A tyrosine on a beta strand, with two phenylalanines nearby, gives this site an aromatic patch among glutamates and polar loops. The target is a PEP-CTERM protein-sorting domain-containing protein from Roseateles, and the binder is a 69-residue helical minibinder. All structures and binding effects here are computed, with no experiment behind them.

Target sequence: MFKQAAALLLSGAALLASSLAHADTVWAWSYSGSGVTASGTLTTGGAALVPEDILSISGTRNGQTILGLVPLGEDSNFLYDNKFVNDGAYFSEAGLLFDVGGGDAGHFNVYFFEGQHFDLQVIDGQAIEIPISFSVTAVPEAATYVYMALGLAGLGALSRRRRGVATSA

Starting binder: LPRYVRRQAYLIGLQGEEETGERFLRWVARFDSQEELKAAADEEARRIDDPELRRLYERLFEQLRRLSQ

Backbone model:
Amino acid sequence: MFKQAAALLLSGAALLASSLAHADTVWAWSYSGSGVTASGTLTTGGAALVPEDILSISGTRNGQTILGLVPLGEDSNFLYDNKFVNDGAYFSEAGLLFDVGGGDAGHFNVYFFEGQHFDLQVIDGQAIEIPISFSVTAVPEAATYVYMALGLAGLGALSRRRRGVATSA
Amino acid sequence: LPRYVRRQAYLIGLQGEEETGERFLRWVARFDSQEELKAAADEEARRIDDPELRRLYERLFEQLRRLSQ
């Protein structure tokens, strides 16, 4: 009886620890160039030590609210991959595409090519490419940090499912 | 070549099999200007027997055409 109860508690602790290990990472980003300023956050499923899918993006560009990523294949003016890596380049040569509204003219491609970051827009067949300085800081999401702390405390008394909460965010 | 044309070509080349993409990028690198590239592309596309290489050509042409409109 006691050994079975101990085995169940240890099994529950292992499941909770596994769930906590999958929390999303929030990255605070900003960039600027001639005629452009932008800042916001993006999320990945892990620490982005290798290229990872961007799960979400938010912020502003030149005062316009970023509505989200443009899904792959939705704008044929761009070859983009919506991936992020925390390596100083941050993006591939394809980069990400985000939307500020107003149709295809409101799509902006951010990428790293030939040693420099760029902000690219296509309006009426004209490519407007702006060299930019792009920076990133990893920011533990407050909810993720709180759940990690509560999860550790709860392992001594109660079980929790950290993964489900992170997925809903 | 303008930077965004070189980038578009690079990305298109990655969509092909490694050997075919490398051949495509070497071809693009021969040209100093977008005008030379556009002028050569119709003639080269008609001469290409490899369907994968032809598709890479056609994608580059589509991108350049959109930027010229």

That tyrosine is the target's Y111, and the phenylalanines are F113 and F118. Binder helix 1 lies against them, while helix 4 reaches the target's S76 and A127. Below, residues numbered up to 69 are the binder's and higher numbers are the target's. Each round is compared with the baseline, the best design so far.

## Round 1: L67→V

Shortening this helix 4 side chain with L67→V is predicted to improve binding. Leucine packs against only the target's A127, whereas valine also meets N77 and V122, perhaps because the smaller group lets the helix settle closer. V67 joins the baseline.

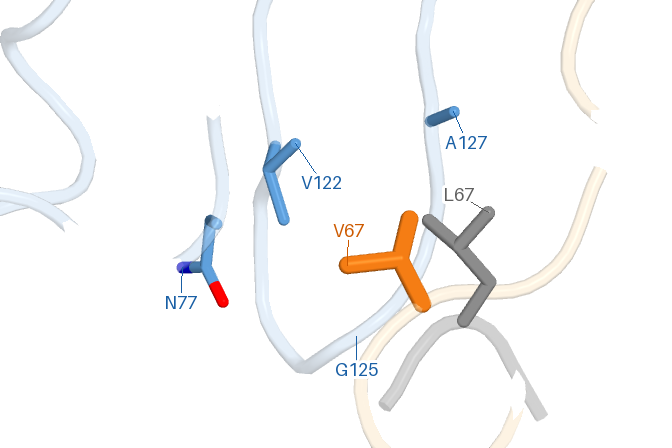
L67→V, with the old side chain in gray, the new one in orange, and target residues N77, V122, G125 and A127 in blue. The close-ups each come from a single predicted structure, whose polar contacts are dashed; the discussion ignores those that don't recur across predictions.

## Round 2: R3→S

R3→S, early in helix 1, brings a large predicted loss. Arginine lies against the target's F113 and F118 and forms a salt bridge with E129. Serine offers only a hydrogen bond to E129, and a new contact between binder R6 and F113 apparently cannot compensate. R3 stays.

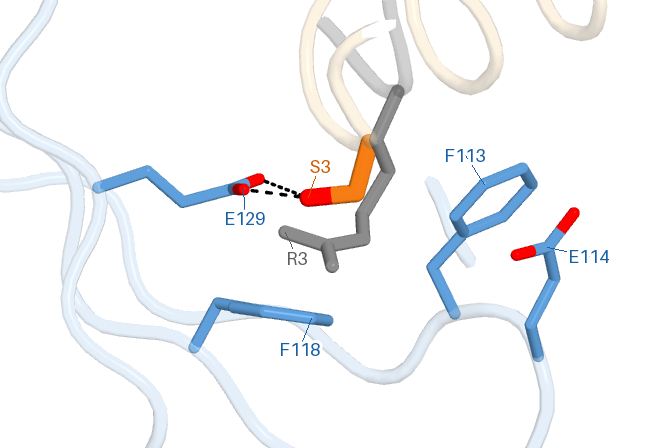
R3→S beside target residues F113, E114, F118 and E129.

## Round 3: R3→Q

R3→Q is disfavored by the calculation. Glutamine still reaches both phenylalanines, but a neutral hydrogen bond replaces the salt bridge to E129, and binder V67 loses V122. The retained aromatic packing may be why this costs less than serine. The baseline is unchanged.

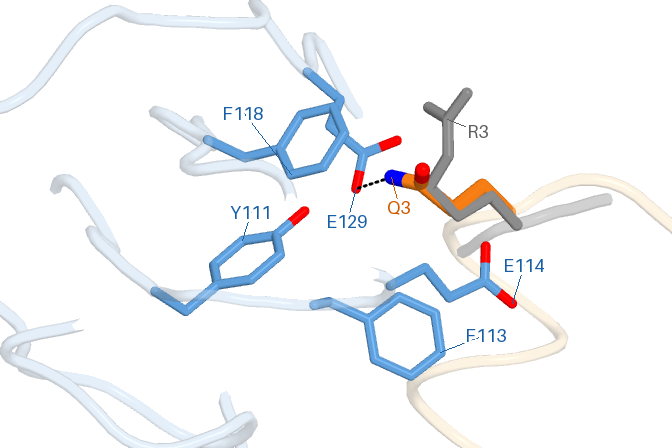
R3→Q with the target's Y111, F113, F118 and E129.

## Round 4: R3→H and R6→I

With R3→H and R6→I together, the modelled interface deteriorates sharply. Histidine touches F113 and F118 and hydrogen-bonds to E129, while isoleucine finds no lasting partner. Helix 1 thus gives up its salt bridges to both E129 and E114, although the cost cannot be divided between the edits. Neither is kept.

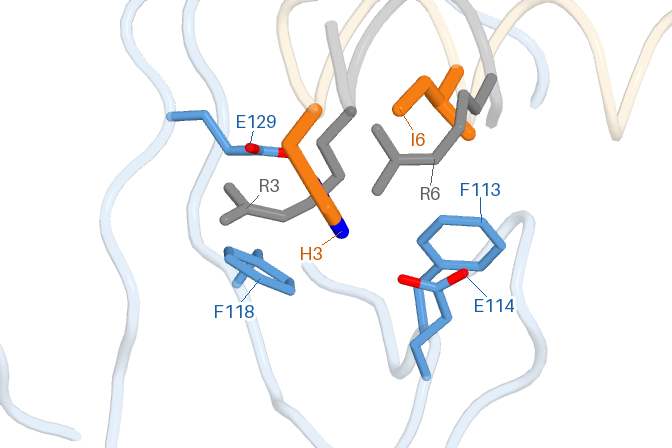
R3→H and R6→I near target residues F113, E114, F118 and E129.

## Round 5: R7→W

R7→W, in helix 1, is expected to hurt badly. Arginine rests against the target's Y111 and F113 while hydrogen-bonding to N109 and the backbone of E93 and A94. Tryptophan adds packing with E93 and L120, but of those bonds it keeps only the one to E93, and binder Y4 loses L120. Extra bulk seems a poor trade for the polar network, so R7 remains.

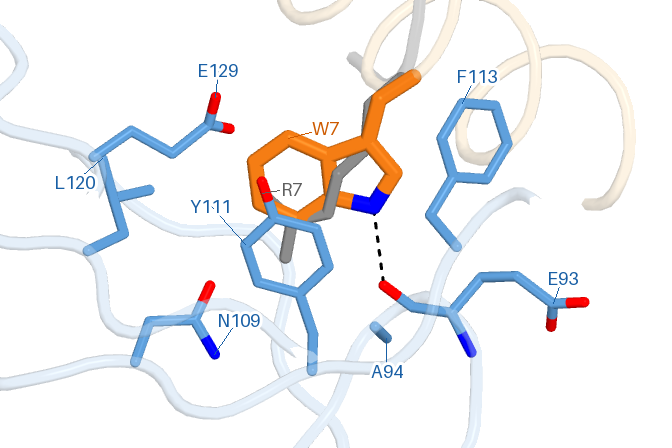
R7→W among the target's E93, A94, N109, Y111, F113 and L120.

## Round 6: Y4→F, R6→L and R7→F

The calculation strongly disfavors the combination of Y4→F, R6→L and R7→F. It yields no reliable placement of the binder, so only the old contacts can guide us. Y4, which lies against L120 and A127, loses its hydroxyl, leucine cannot form a salt bridge with E114, and phenylalanine cannot donate R7's hydrogen bonds. All three edits are dropped.

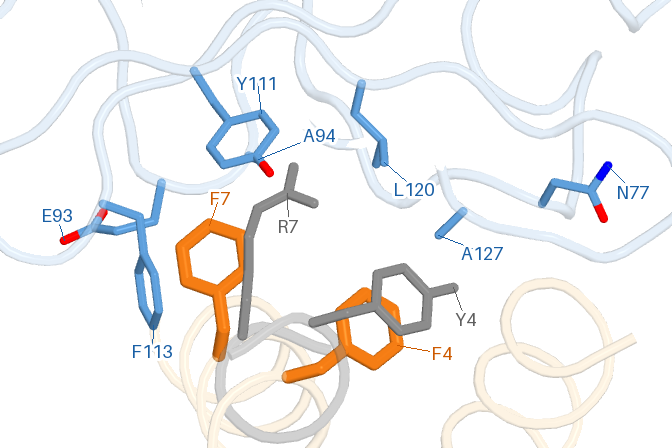
R7→F and Y4→F overlaid on the baseline pose, with target residues E93, A94, Y111, F113, L120 and A127.

## Round 7: R6→A

On its own, R6→A is predicted to impair binding severely. Alanine makes no persistent target contact, so the salt bridge to E114 disappears, and binder V67 also slips off V122. This single edit suggests that the charge pair matters, and the baseline keeps R6.

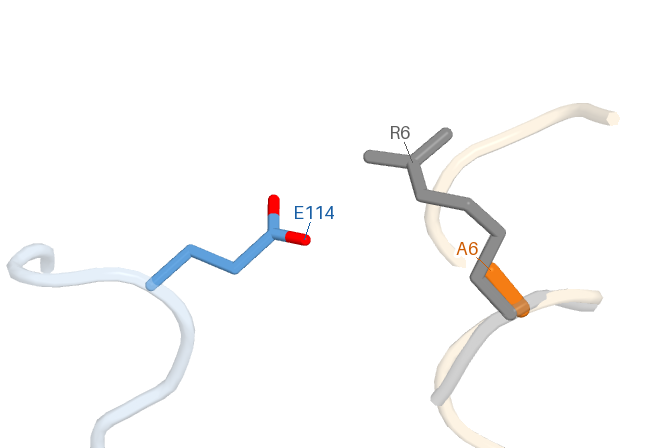
R6→A opposite the target's E114.

## Round 8: R3→W and R66→N

Pairing R3→W with R66→N gives a large predicted loss. Tryptophan retains F118 but loses F113 and the E129 salt bridge. On helix 4, the shorter asparagine drops the hydrogen bond to S76 and only grazes N77 and G125. New packing of binder R6 with F113 and Q63 with L79 does not appear to make up for this, and the pair is set aside.

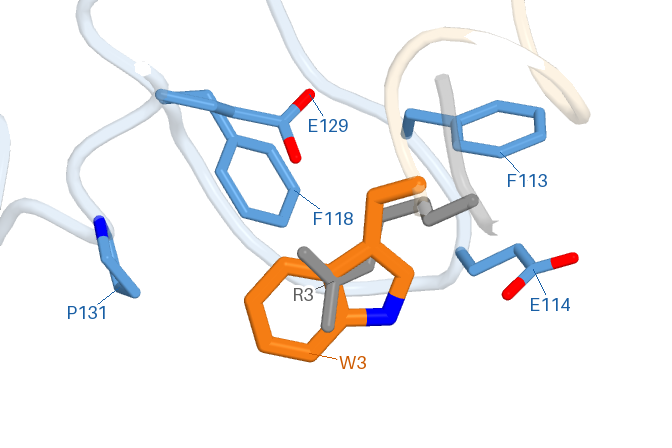
R3→W with target residues F113, F118, E129 and P131.

## Round 9: R3→S, R7→K and Q8→I

The modelled interface improves when helix 1 takes R3→S, R7→K and Q8→I. Lysine preserves arginine's hydrogen bonds to N109 and the E93 and A94 backbone, along with its packing against Y111 and F113. Serine gives up F113 and the salt bridge but touches F118 and hydrogen-bonds to E129. Position 8 only skims the target, before and after. Elsewhere, binder Y4 gains packing and a backbone hydrogen bond with E129, R6 picks up F113, and V67 loses its packing with A127.

Since R3→S alone is strongly disfavored, its effect evidently depends on its neighbors. Helix 1 may sit a little differently here, but no one edit can take the credit. All three enter the baseline.

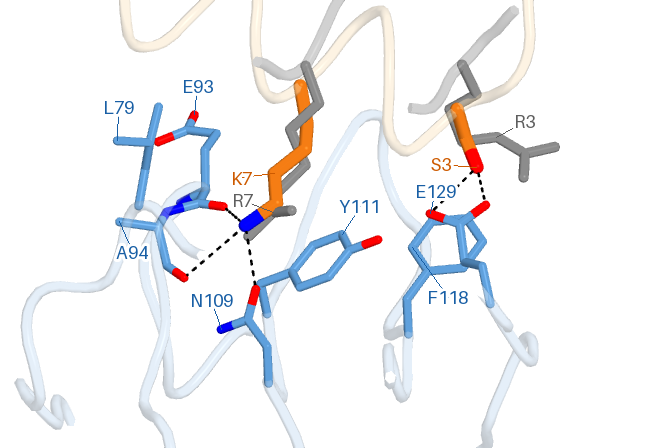
R7→K and R3→S with the target's E93, A94, N109, Y111, F118 and E129.

## Round 10: S3→M, Y10→S and Q63→H

S3→M, Y10→S and Q63→H are together expected to hurt a great deal. In the baseline, S3 meets F118 and E129, the Y10 ring covers E93 and F113, and Q63 hydrogen-bonds to the backbone of S76 and N77. The variant has no trustworthy bound model to show which change matters most, and it is discarded.

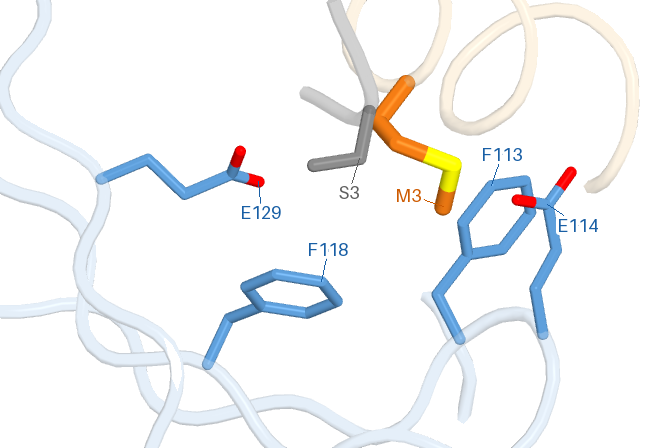
S3→M superimposed on the baseline pose, near target residues F113, E114, F118 and E129.

## Round 11: Q63→H

Taken alone, Q63→H in helix 4 is a predicted loss. Histidine keeps the contact with L79 but not the bonds to the S76 and N77 backbone, which a flexible amide probably reaches more easily than a ring. Further along, binder R66 loses N77, and V67 and Q69 lose backbone bonds with A127 and G125, respectively. Q63 is retained.

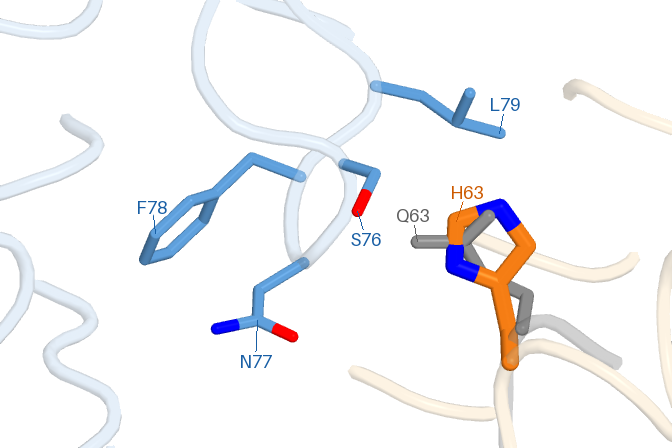
Q63→H beside the target's S76, N77, F78 and L79.

## Round 12: K7→E and V67→A

K7→E with V67→A is heavily disfavored by the calculation, and the binder's position becomes uncertain. Glutamate would point a negative charge at the backbone oxygens that accept lysine's hydrogen bonds, while alanine would offer less surface to N77 and V122. Either could contribute, and neither is carried forward.

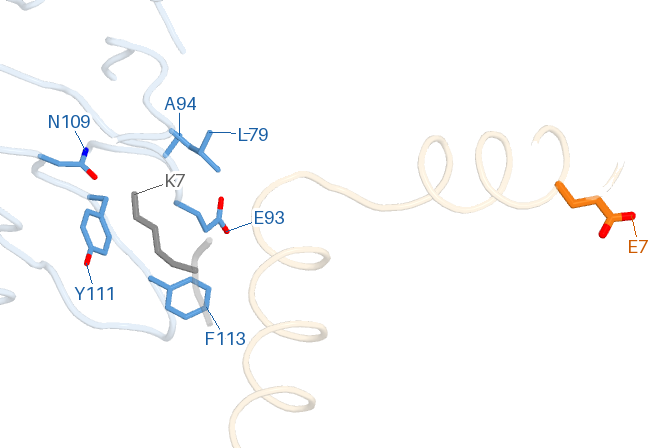
K7→E laid onto the baseline pose, with target residues E93, A94, N109, Y111 and F113.

## Round 13: S3→A and V67→M

Predicted binding is about the same after S3→A and V67→M. Alanine still touches F118 and bonds to E129 through its own backbone, so the serine hydroxyl looks dispensable. Methionine keeps N77 but loses V122 and the backbone bond with A127, while binder R66 and S68 lose contacts with N77 and G125, respectively. The contacts do not explain why this costs so little. The baseline stands.

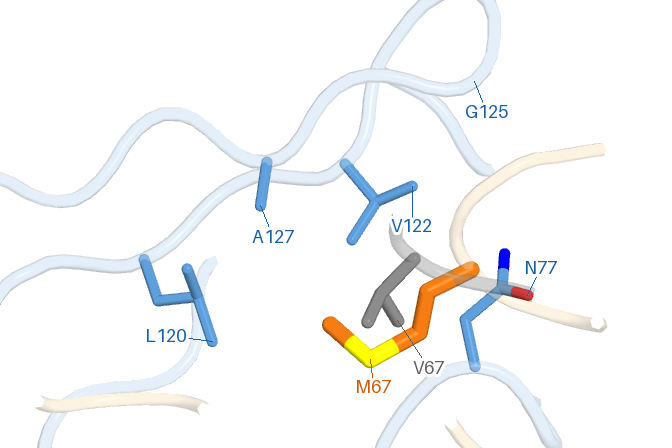
V67→M among the target's N77, L120, V122, G125 and A127.

## Round 14: Q69→N

At the binder's C-terminus, Q69→N is essentially neutral in the calculation. Both residues form a backbone-to-backbone hydrogen bond with G125, and asparagine exchanges packing there for a bond to the D124 backbone. It looks like an even trade, and Q69 stays.

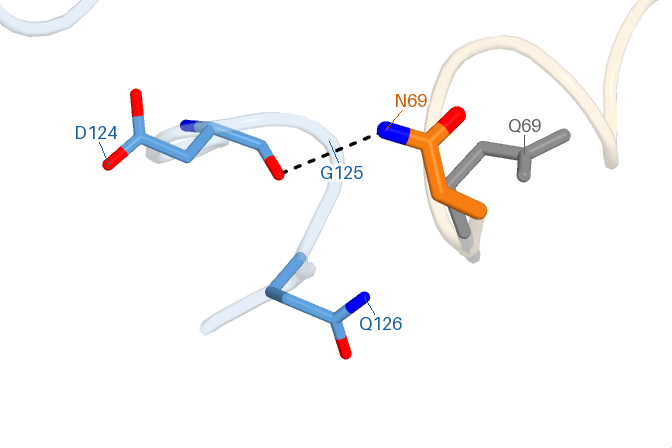
Q69→N next to target residues D124, G125 and Q126.

## Round 15: R59→D and V67→Y

Two helix 4 edits, R59→D and V67→Y, are jointly expected to help. Tyrosine lies against V122 and A127 and hydrogen-bonds to the N77 backbone, a plausible fit for a nonpolar ring with a polar tip. R59 only brushes L79, and aspartate has no stable contact. The backbone bonds from position 67 to A127 and from Q69 to G125 go, as does R66's packing with N77.

Tyrosine is the more visible change, but the charge reversal at 59 is never tested separately. Both become part of the baseline.

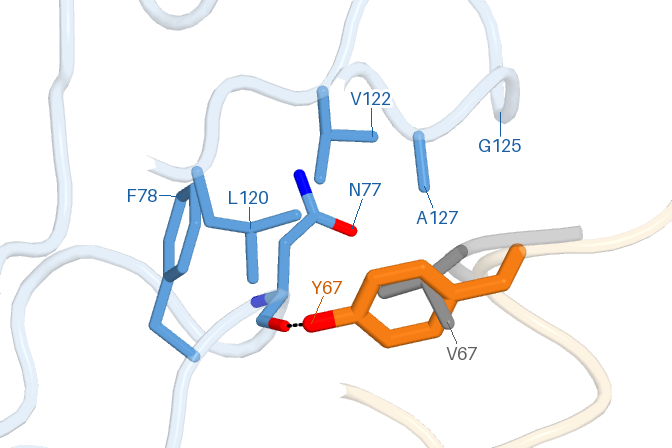
V67→Y with the target's N77, F78, L120, V122 and A127.

## Round 16: K7→D and Y10→H

Combining K7→D and Y10→H is predicted to impair binding greatly. No dependable complex emerges, but aspartate is short, negative and unable to donate lysine's hydrogen bonds, and histidine would offer E93 and F113 a smaller ring than tyrosine does. Both edits are rejected.

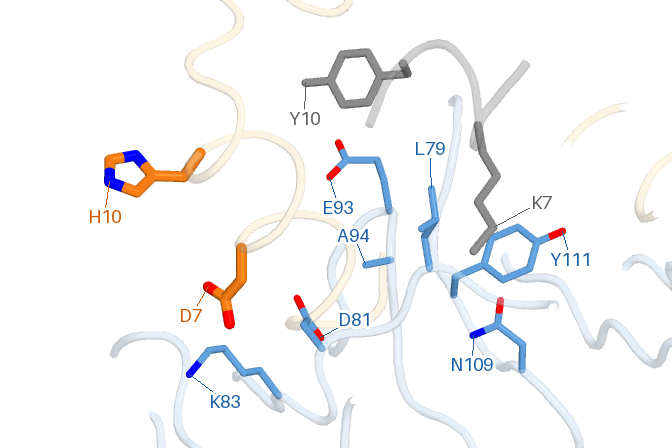
K7→D and Y10→H overlaid on the baseline pose, near target residues L79, E93, A94, N109 and Y111.

## Round 17: K7→F

K7→F by itself produces a large predicted loss, again without a clear binding mode. A phenyl ring might suit Y111 and F113, but it gives N109 and the E93 and A94 backbone nothing to bond with. As with tryptophan, packing alone appears insufficient, so K7 remains.

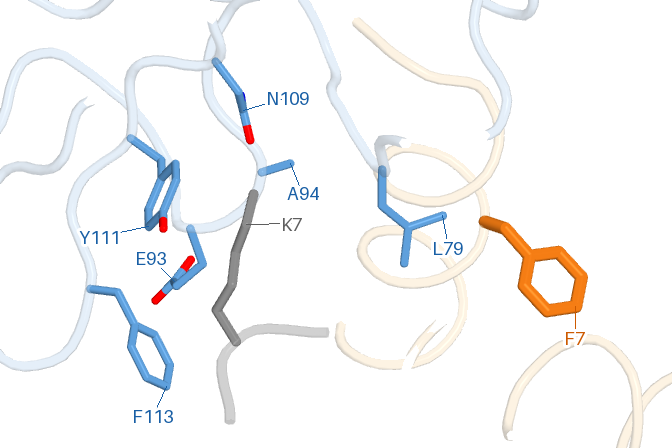
K7→F placed on the baseline pose, with the target's E93, A94, N109, Y111 and F113.

## Round 18: S3→N

S3→N makes no appreciable difference to predicted binding. In this baseline serine simply rests against F118, and asparagine does the same, with no added bond from its amide. S3 is kept.

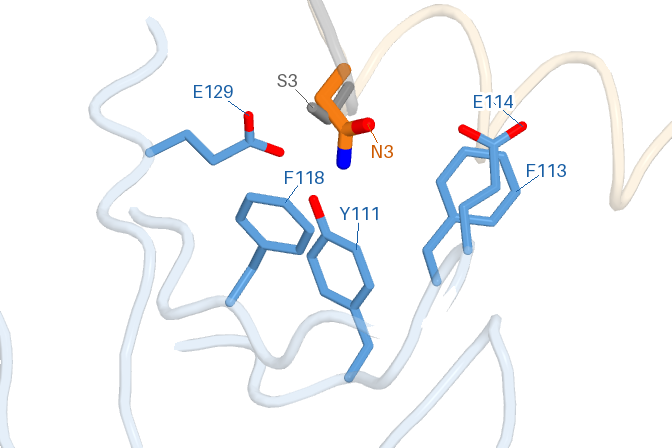
S3→N beside target residues F113, F118 and E129.

## Round 19: L11→Y, R66→E and S68→A

The calculation strongly disfavors L11→Y, R66→E and S68→A as a set, and cannot place the variant with confidence. Tyrosine may crowd the spot that L11 fills against L79, E93 and A94, and glutamate cannot donate R66's hydrogen bonds to S76. S68, in the binder's tail, makes only glancing contact with G125. The individual effects are unresolved, and none of the edits is adopted.

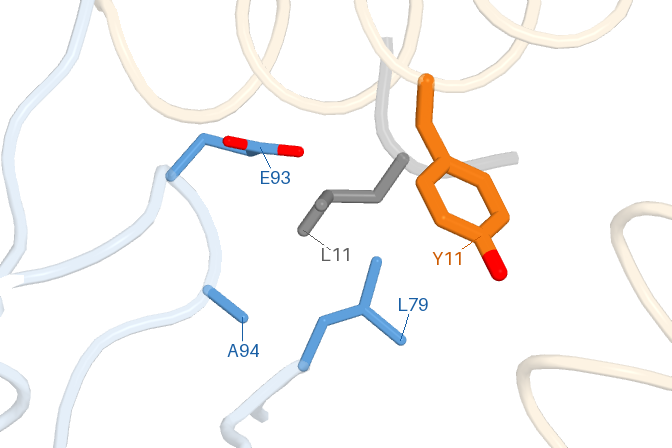
L11→Y superimposed on the baseline pose, with target residues L79, E93 and A94.

## What the target wants

The best design overall is the round 15 baseline, predicted to bind far better than the start. It carries R3→S, R7→K, Q8→I, R59→D and L67→Y.

Final binder: LPSYVRKIAYLIGLQGEEETGERFLRWVARFDSQEELKAAADEEARRIDDPELRRLYEDLFEQLRRYSQ

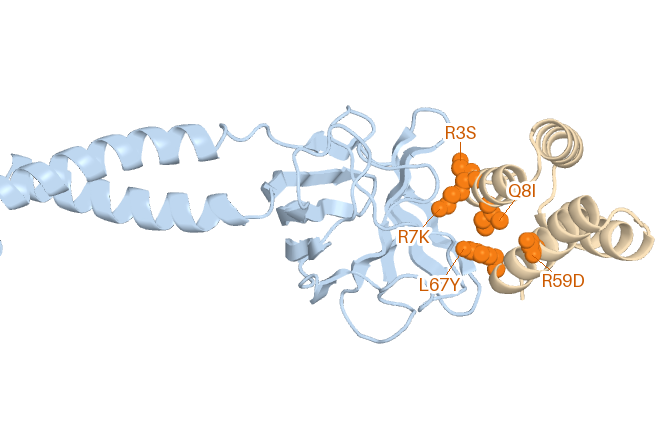
The whole final complex, with the target in pale blue, the binder in pale orange, and side chains that differ from the start as orange spheres.

Above all, the predictions favor a long, positive hydrogen-bond donor at binder position 7, lysine or arginine, that lies against the target's Y111 and F113 and reaches N109 and the E93 and A94 backbone. Every variant with an aromatic or acidic residue there is strongly disfavored, although the acids appear only alongside other edits. Position 6 is best left as arginine, paired with E114. Binder Y4, Y10 and L11 supply the surrounding packing, but none is tested alone.

Position 3 depends on context. Arginine is favored alongside R7 and Q8, whereas with K7 and I8, serine, asparagine and probably alanine serve about equally against F118.

On helix 4, the predictions favor glutamine over histidine at 63, for hydrogen bonding to the backbone around S76, and the best model keeps R66 bonded to that same serine. At 67 they favor a side chain that reaches V122, with valine ahead of leucine and tyrosine better still in company with D59. The pattern to avoid is trading the hydrogen bonds and charge pair at positions 6, 7 and 63 for side chains that offer only packing.